User: The target is a DUF4280 domain-containing protein: MPGLILHFGASVMCAHPPGLVTLPAPVQQKVLVGMQPVATALDTWLVSGCALTSSGGPFCATVQWQMFSTKVLAGGQPVVLQPSPPPGTGVGTGVSAPGPPMVQMMQIKVRGV

The starting antibody Fv is: VH: DVQLQESGPSLVKPSQTLSLTCSVTGDSITRSLWSWIRKFPGNRLEYMGYVSPDGKTYYNPSLKSRISITRDTSKNQYYLDLNSVTTEDTATYYCANLHNGYWGQGTLVTVSA VL: DIVLTQSPATLSVTPGNSVSLSCRASQSVGTLLHWYQQKSHESPRLLIKAAKFRYSGIPSRFSGSGSGTDFTLSINSVETEDFGMYFCQQELYLPKTFGGGTKLEIK

Computed backbone of the complex, before any changes:
Amino acid sequence: MPGLILHFGASVMCAHPPGLVTLPAPVQQKVLVGMQPVATALDTWLVSGCALTSSGGPFCATVQWQMFSTKVLAGGQPVVLQPSPPPGTGVGTGVSAPGPPMVQMMQIKVRGV
Amino acid sequence: DVQLQESGPSLVKPSQTLSLTCSVTGDSITRSLWSWIRKFPGNRLEYMGYVSPDGKTYYNPSLKSRISITRDTSKNQYYLDLNSVTTEDTATYYCANLHNGYWGQGTLVTVSA
Amino acid sequence: DIVLTQSPATLSVTPGNSVSLSCRASQSVGTLLHWYQQKSHESPRLLIKAAKFRYSGIPSRFSGSGSGTDFTLSINSVETEDFGMYFCQQELYLPKTFGGGTKLEIK
């Protein structure tokens, strides 16, 4: 199933706005799309500002992506793919009701299988 | 290279507060999620809690209100305070960035009269 | 809390032989299960992230499989440096929890 290659610098929100999802330290930085390192299965995406933090209960801490290329590797690991159209194929961790993060903006030219 | 090093006393008396420091080099503590984990005699590991990039904390309910995790971003250090310790708190304490697989060397803290 | 049950507790093996270590979760953790190695007097070392992705620098003789509640770490052709403790850890739910470990020792 083809999808858009996800990368560092993509604009992503967790399932509980205004939770911001970022990739502060990409594991590999040599393979790029749109001048940004591509995301792979080893990358850890972090959440800040999850709306559930104000409720006093469990809140999103990280995002684990679920859709990867079967053919394209970067740094020896499958690259993360995003379906088009959304919703994304990720899961927020640390909550009792995990939900998909929403990619708000990313490159739209380069696809993988 | 990211490195973590625990420091603090190796012996604490019952009812006192166990206080440890984790010194981090090679990355800013504001860019990731930083944890404390302990390993009891008999190899049982217990996740104690974390501090997130935005300074929010999570504590394992098993530790109730005895645990506090704080940080000093100017020193790139984060801290564990565990109040009212008993001999059951004797363990090797690790600071860690679990998502990227970085652990400190661990420090054995013995709680004894 | 999610209980992770590892089996066997101890596994004796002659170097060169292959082994499989089991981790079973009390409820589904999806693919959010990690494997660590810990040798005596060392800190844990991440081997496998998210059930099947070998972490950077980990030899190809290590592999992981499984999802949901049943997970396996396989070591093909065990080497002498592989002896030590192996732990699984789930990350889907808080608190994060660890298995009781499997000790891999020389036969």

Where do they meet?

Model: The modelled site spans target strands and loops. The heavy chain meets target T44, L46 and F59, while the light chain reaches L42, F68 and G94. Numbering is sequential along each chain, and antibody residues are marked heavy or light. All structures and outcomes here are computed, with no experimental backing.

User: Does heavy S32N + light E91Q make the antibody less effective at binding?

Model: Yes, it is predicted to be less effective. Heavy N32 in CDR-H1 rests more fully against target L46, while light Q91 in CDR-L3 loses a faint contact with target T62. Neither clearly explains the decline. The starting design remains the parent, meaning the best so far.

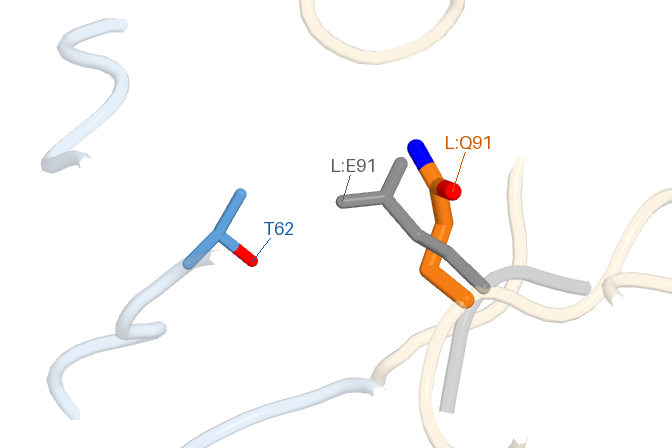
Light E91Q beside target T62, with the old side chain gray, the new one orange and the target blue. Each close-up shows one of several predicted models, with close polar atoms joined by dashes; the description keeps to bonds found in a majority of the models.

User: Would heavy H99D + light G30Y hold the target more firmly?

Model: No, the predicted hold is about the same, so the parent stays. Light Y30 in CDR-L1 reaches target V91, which glycine does not. Heavy D99 in CDR-H3 loses target T62 and a backbone hydrogen bond to T44, and heavy D54 releases target S48 and G49. Gains and losses may cancel.

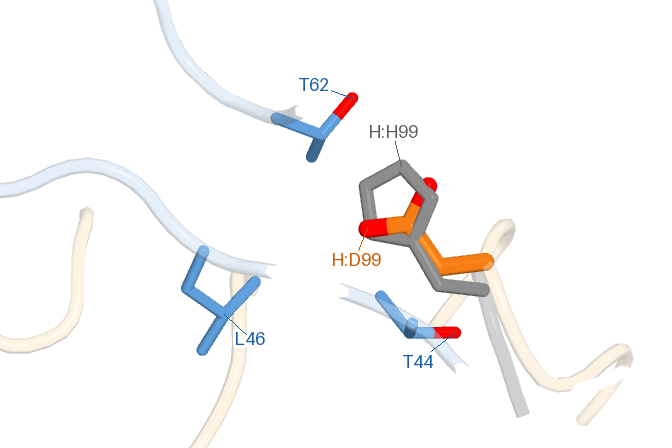
Heavy H99D beside target T44, L46 and T62.

User: Is light G30Y + E91Q + K96Y positive, negative or null for affinity?

Model: Positive, the prediction suggests, and this becomes the parent. Light Y30 again meets target V91. In CDR-L3, light Q91 grazes target T93, and light Y96 brushes target A61 and T93 where lysine has no steady contact. Covering valine with a ring and removing two charges may help, but no mutation is isolated.

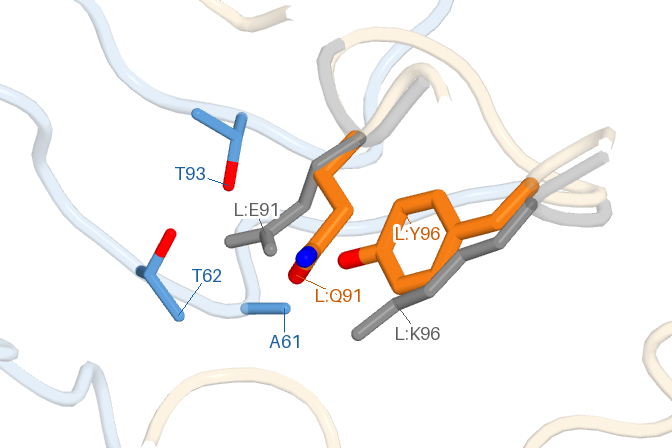
Light E91Q + K96Y beside target A61, T62 and T93.

User: How does heavy P53L + light F53W + light R54Q fare against the parent?

Model: Far worse in the prediction. In the parent, heavy P53 meets target L46, light F53 in CDR-L2 nestles against target A41, F68 and P78, and light R54's backbone hydrogen-bonds to target Q77. The variant cannot be placed reliably, leaving the cause open.

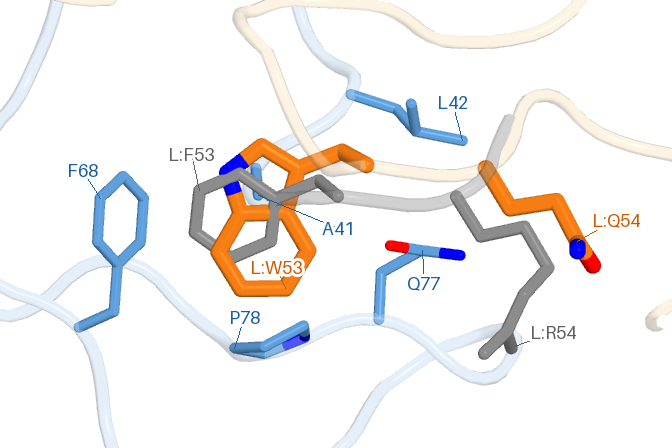
Light F53W + R54Q beside target A41, F68, Q77 and P78.

User: Does heavy Y50H + light F53L + light Y93P weaken binding?

Model: Yes, predicted binding weakens. Heavy H50 loses target A61 and only skims F59, light L53 loses target P78, and light P93 keeps target S96 but loses V95 and P98. Contacts also shift elsewhere. The smaller side chains may cover these hydrophobic surfaces less well.

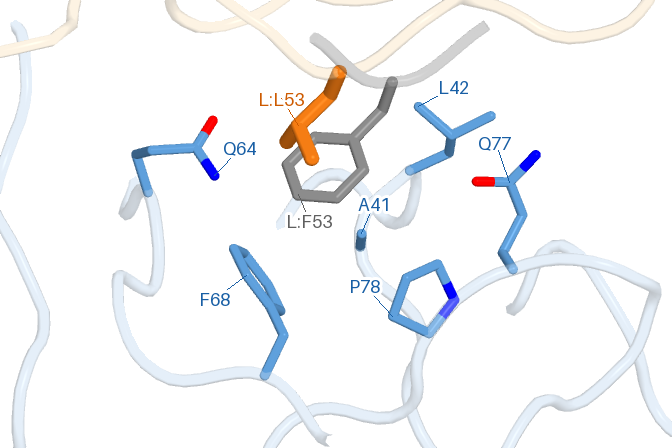
Light F53L beside target A41, F68 and P78.

User: Would heavy S32E + light F53I give a firmer hold?

Model: No, a far weaker one is expected, and no dependable arrangement emerges. Glutamate brings charge near hydrophobic target L46, while branched isoleucine replaces the flat ring against target F68 and P78. Either could be responsible.

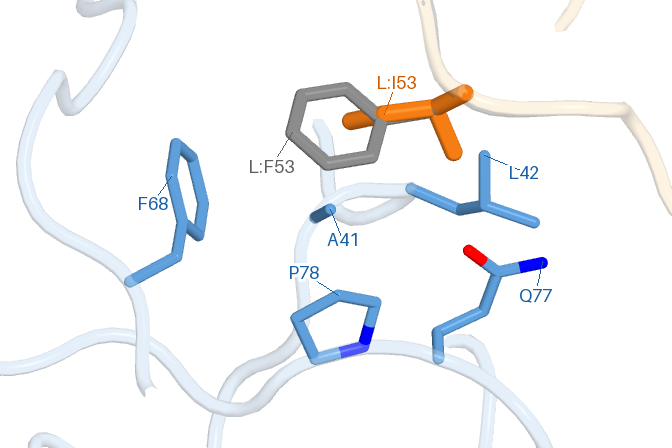
Light F53I laid onto the parent's pose, beside target A41, F68 and P78.

User: How would you rate heavy S32N + heavy K56H + light Y55M for affinity?

Model: Most likely negative, as modelled. Heavy N32 still only grazes target L46, heavy H56 trades a faint contact with target F59 for T53, and light M55 keeps target L42. These contacts do not explain the drop.

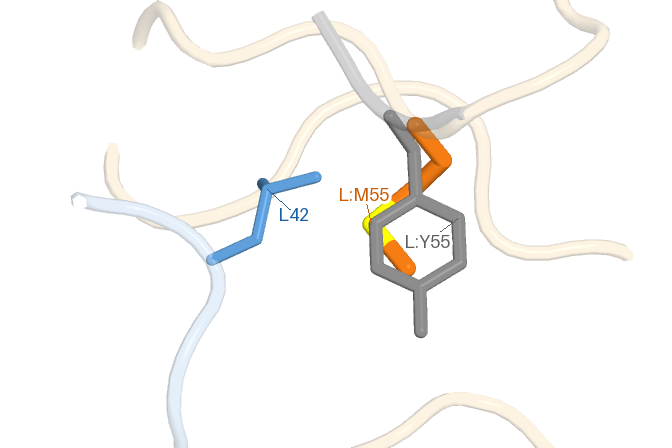
Light Y55M beside target L42.

User: How does heavy Y58L + H99D compare with the parent?

Model: It is predicted to fare better and is carried forward. Heavy L58 in CDR-H2 settles against target P58 and F59, where tyrosine makes no lasting contact. Heavy D99 stays against target T44 but again loses the hydrogen bond and T62. Leucine's hydrophobic fit may outweigh that, though this step does not separate them.

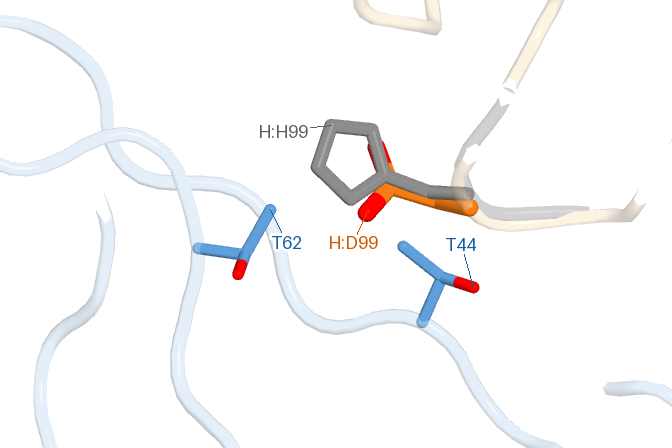
Heavy H99D beside target T44 and T62.

User: Does heavy L58W + light K49R make binding less effective?

Model: Yes, far less by prediction, with no trustworthy placement. In the parent, framework residue light K49 lies against target L42 and hydrogen-bonds to its backbone and to target T44. Arginine may not fit that geometry, or tryptophan may crowd target P58 and F59.

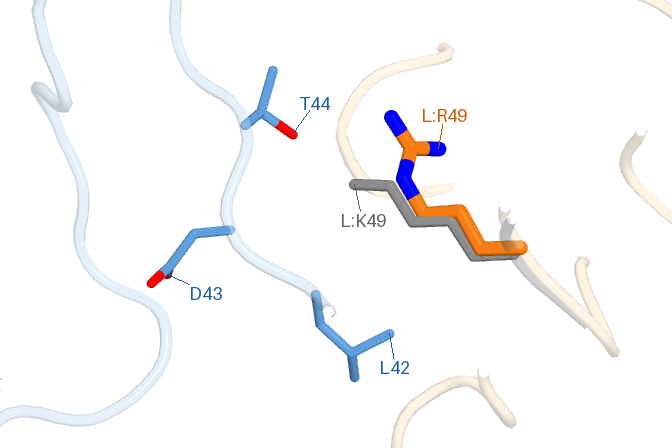
Light K49R laid onto the parent's pose, beside target L42, D43 and T44.

User: Would heavy P53Y + D54S grip more firmly?

Model: No, the computed grip is far weaker, and the complex is uncertain. In the parent, these CDR-H2 residues only brush target L46, S48 and G49, so lost contacts explain little. Proline may be supporting the loop's shape.

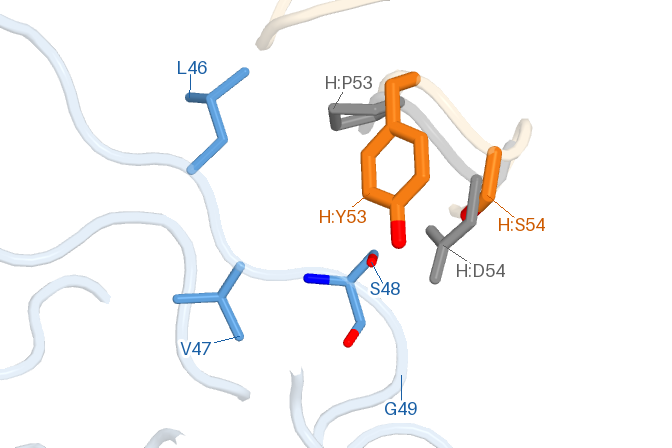
Heavy P53Y + D54S laid onto the parent's pose, beside target L46 through G49.

User: Rate light L32T + L92Q as positive, negative or null for affinity.

Model: Positive, by prediction, making it the new parent. Light Q92 in CDR-L3 adds a hydrogen bond to target G92's backbone, keeping the T93 contact and the backbone pairing with G94. Target P98 passes from light 92 to light Y30. The smaller light T32 eases away from target Q64 and T93, and light L94 loses target G94. Glutamine's amide plausibly suits the available backbone, though either mutation could contribute.

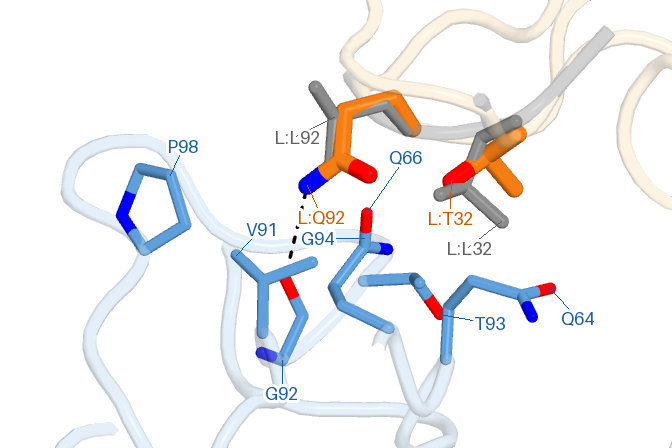
Light L32T + L92Q beside target Q64, G92, T93, G94 and P98.

User: How does light T31Y + F53Y fare?

Model: Far worse, as modelled. Light Y31 in CDR-L1 leans on target Q66 but loses threonine's hydrogen bond to it. Light Y53 retains target A41, F68 and P78. The missing bond, or a hydroxyl in that hydrophobic patch, may be costly.

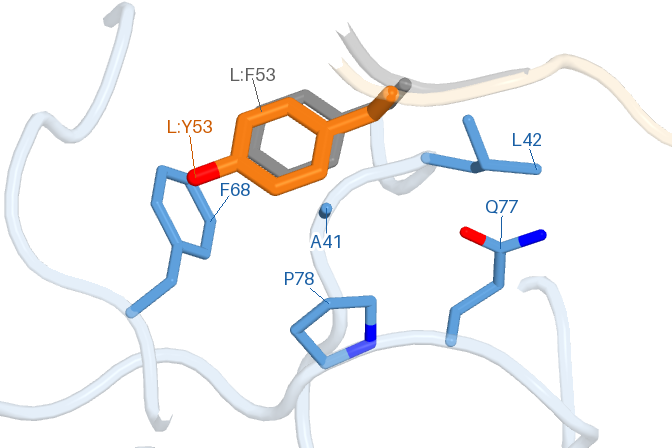
Light F53Y beside target A41, F68 and P78.

User: Does heavy Y50F + light Y30W impair binding?

Model: No, predicted binding is about equal, and the parent stays. Heavy F50 keeps target A61 and adds F59, while light W30 keeps target V91 but loses P98. Heavy D99 regains the backbone bond to target T44. Both mutated positions seem to tolerate another aromatic ring.

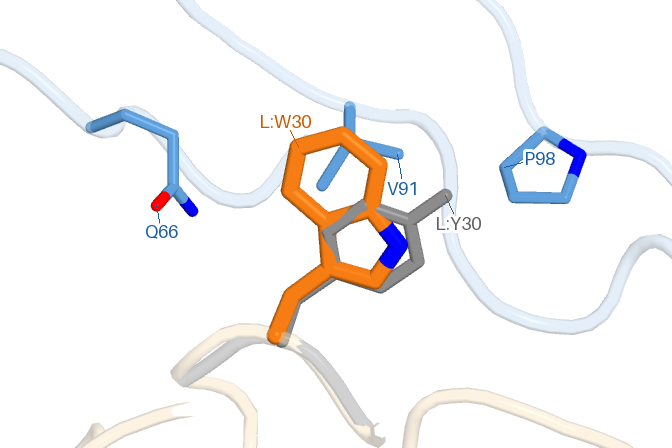
Light Y30W beside target Q66, V91 and P98.

User: Would light K49M + Q92T hold on more firmly?

Model: No, it is expected to hold far less firmly. The antibody sits differently, with light M49 at target L20 and light T92 at target G9 and Q36. Their former hydrogen bonds are gone. Methionine lacks lysine's donor group and threonine lacks glutamine's reach, so either may unseat the interface.

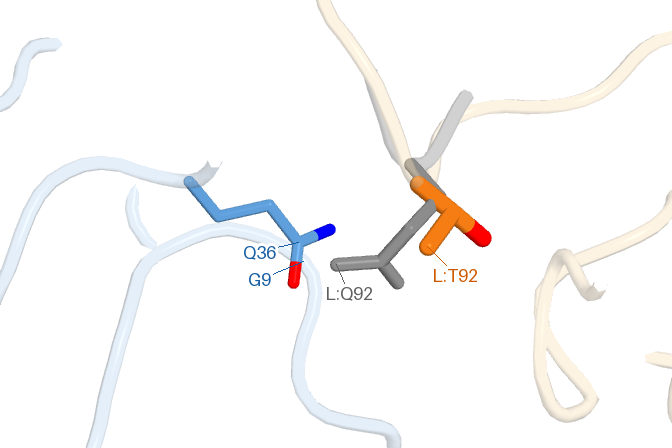
Light Q92T beside target G9 and Q36, with the parent laid onto the new pose.

User: What is your affinity rating for light F53V + Y96N?

Model: Strongly negative, according to the prediction. Light V53 meets target A41 and L42 but loses F68 and P78. Light N96 gives up tyrosine's contact with target G94, which light L94 picks up, and heavy Y50 loses target A61. Removing both rings probably leaves the surface poorly covered.

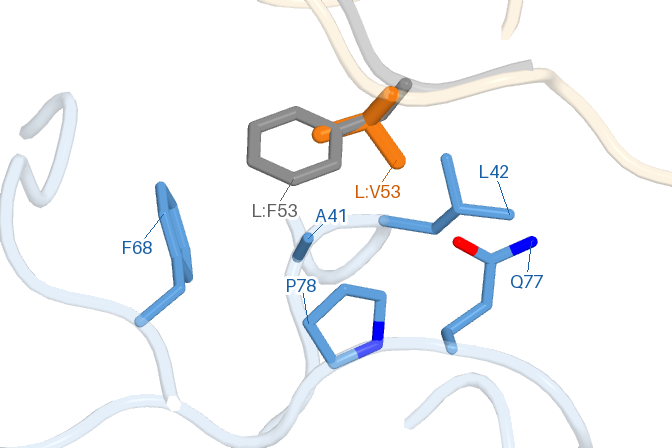
Light F53V beside target A41, L42, F68 and P78.

User: Which design is best overall?

Model: The one carrying heavy Y58L + H99D and light G30Y + L32T + E91Q + L92Q + K96Y, predicted to bind far better than the start: VH: DVQLQESGPSLVKPSQTLSLTCSVTGDSITRSLWSWIRKFPGNRLEYMGYVSPDGKTLYNPSLKSRISITRDTSKNQYYLDLNSVTTEDTATYYCANLDNGYWGQGTLVTVSA VL: DIVLTQSPATLSVTPGNSVSLSCRASQSVYTTLHWYQQKSHESPRLLIKAAKFRYSGIPSRFSGSGSGTDFTLSINSVETEDFGMYFCQQQQYLPYTFGGGTKLEIK

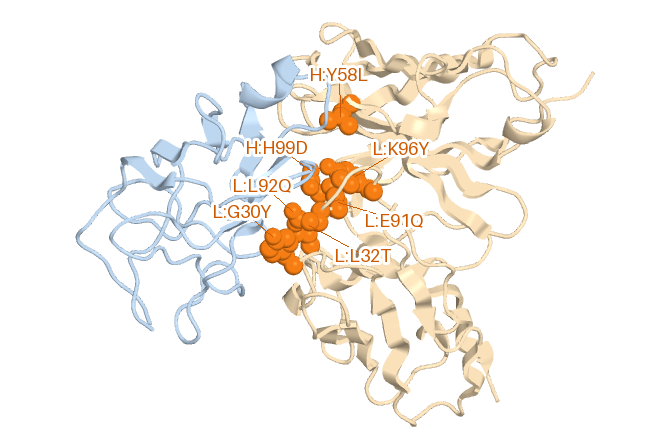
The final complex, with the target pale blue, the antibody pale orange and mutated side chains as orange spheres.

User: What does this target want from a binder?

Model: The predictions favor fitted hydrophobic contacts: light F53 against target A41, F68 and P78, heavy L58 against target F59, and aromatic rings at light 30, light 96 and heavy 50 against target V91, G94 and A61 respectively. They also favor hydrogen bonds from light K49 to target L42 and T44, light T31 to target Q66, and light Q92 to target G92 and G94.

They discourage replacing light F53, light K49 or heavy P53, since every such variant fares worse, even with conservative substitutions. Because each step combines mutations, these individual preferences remain inferences.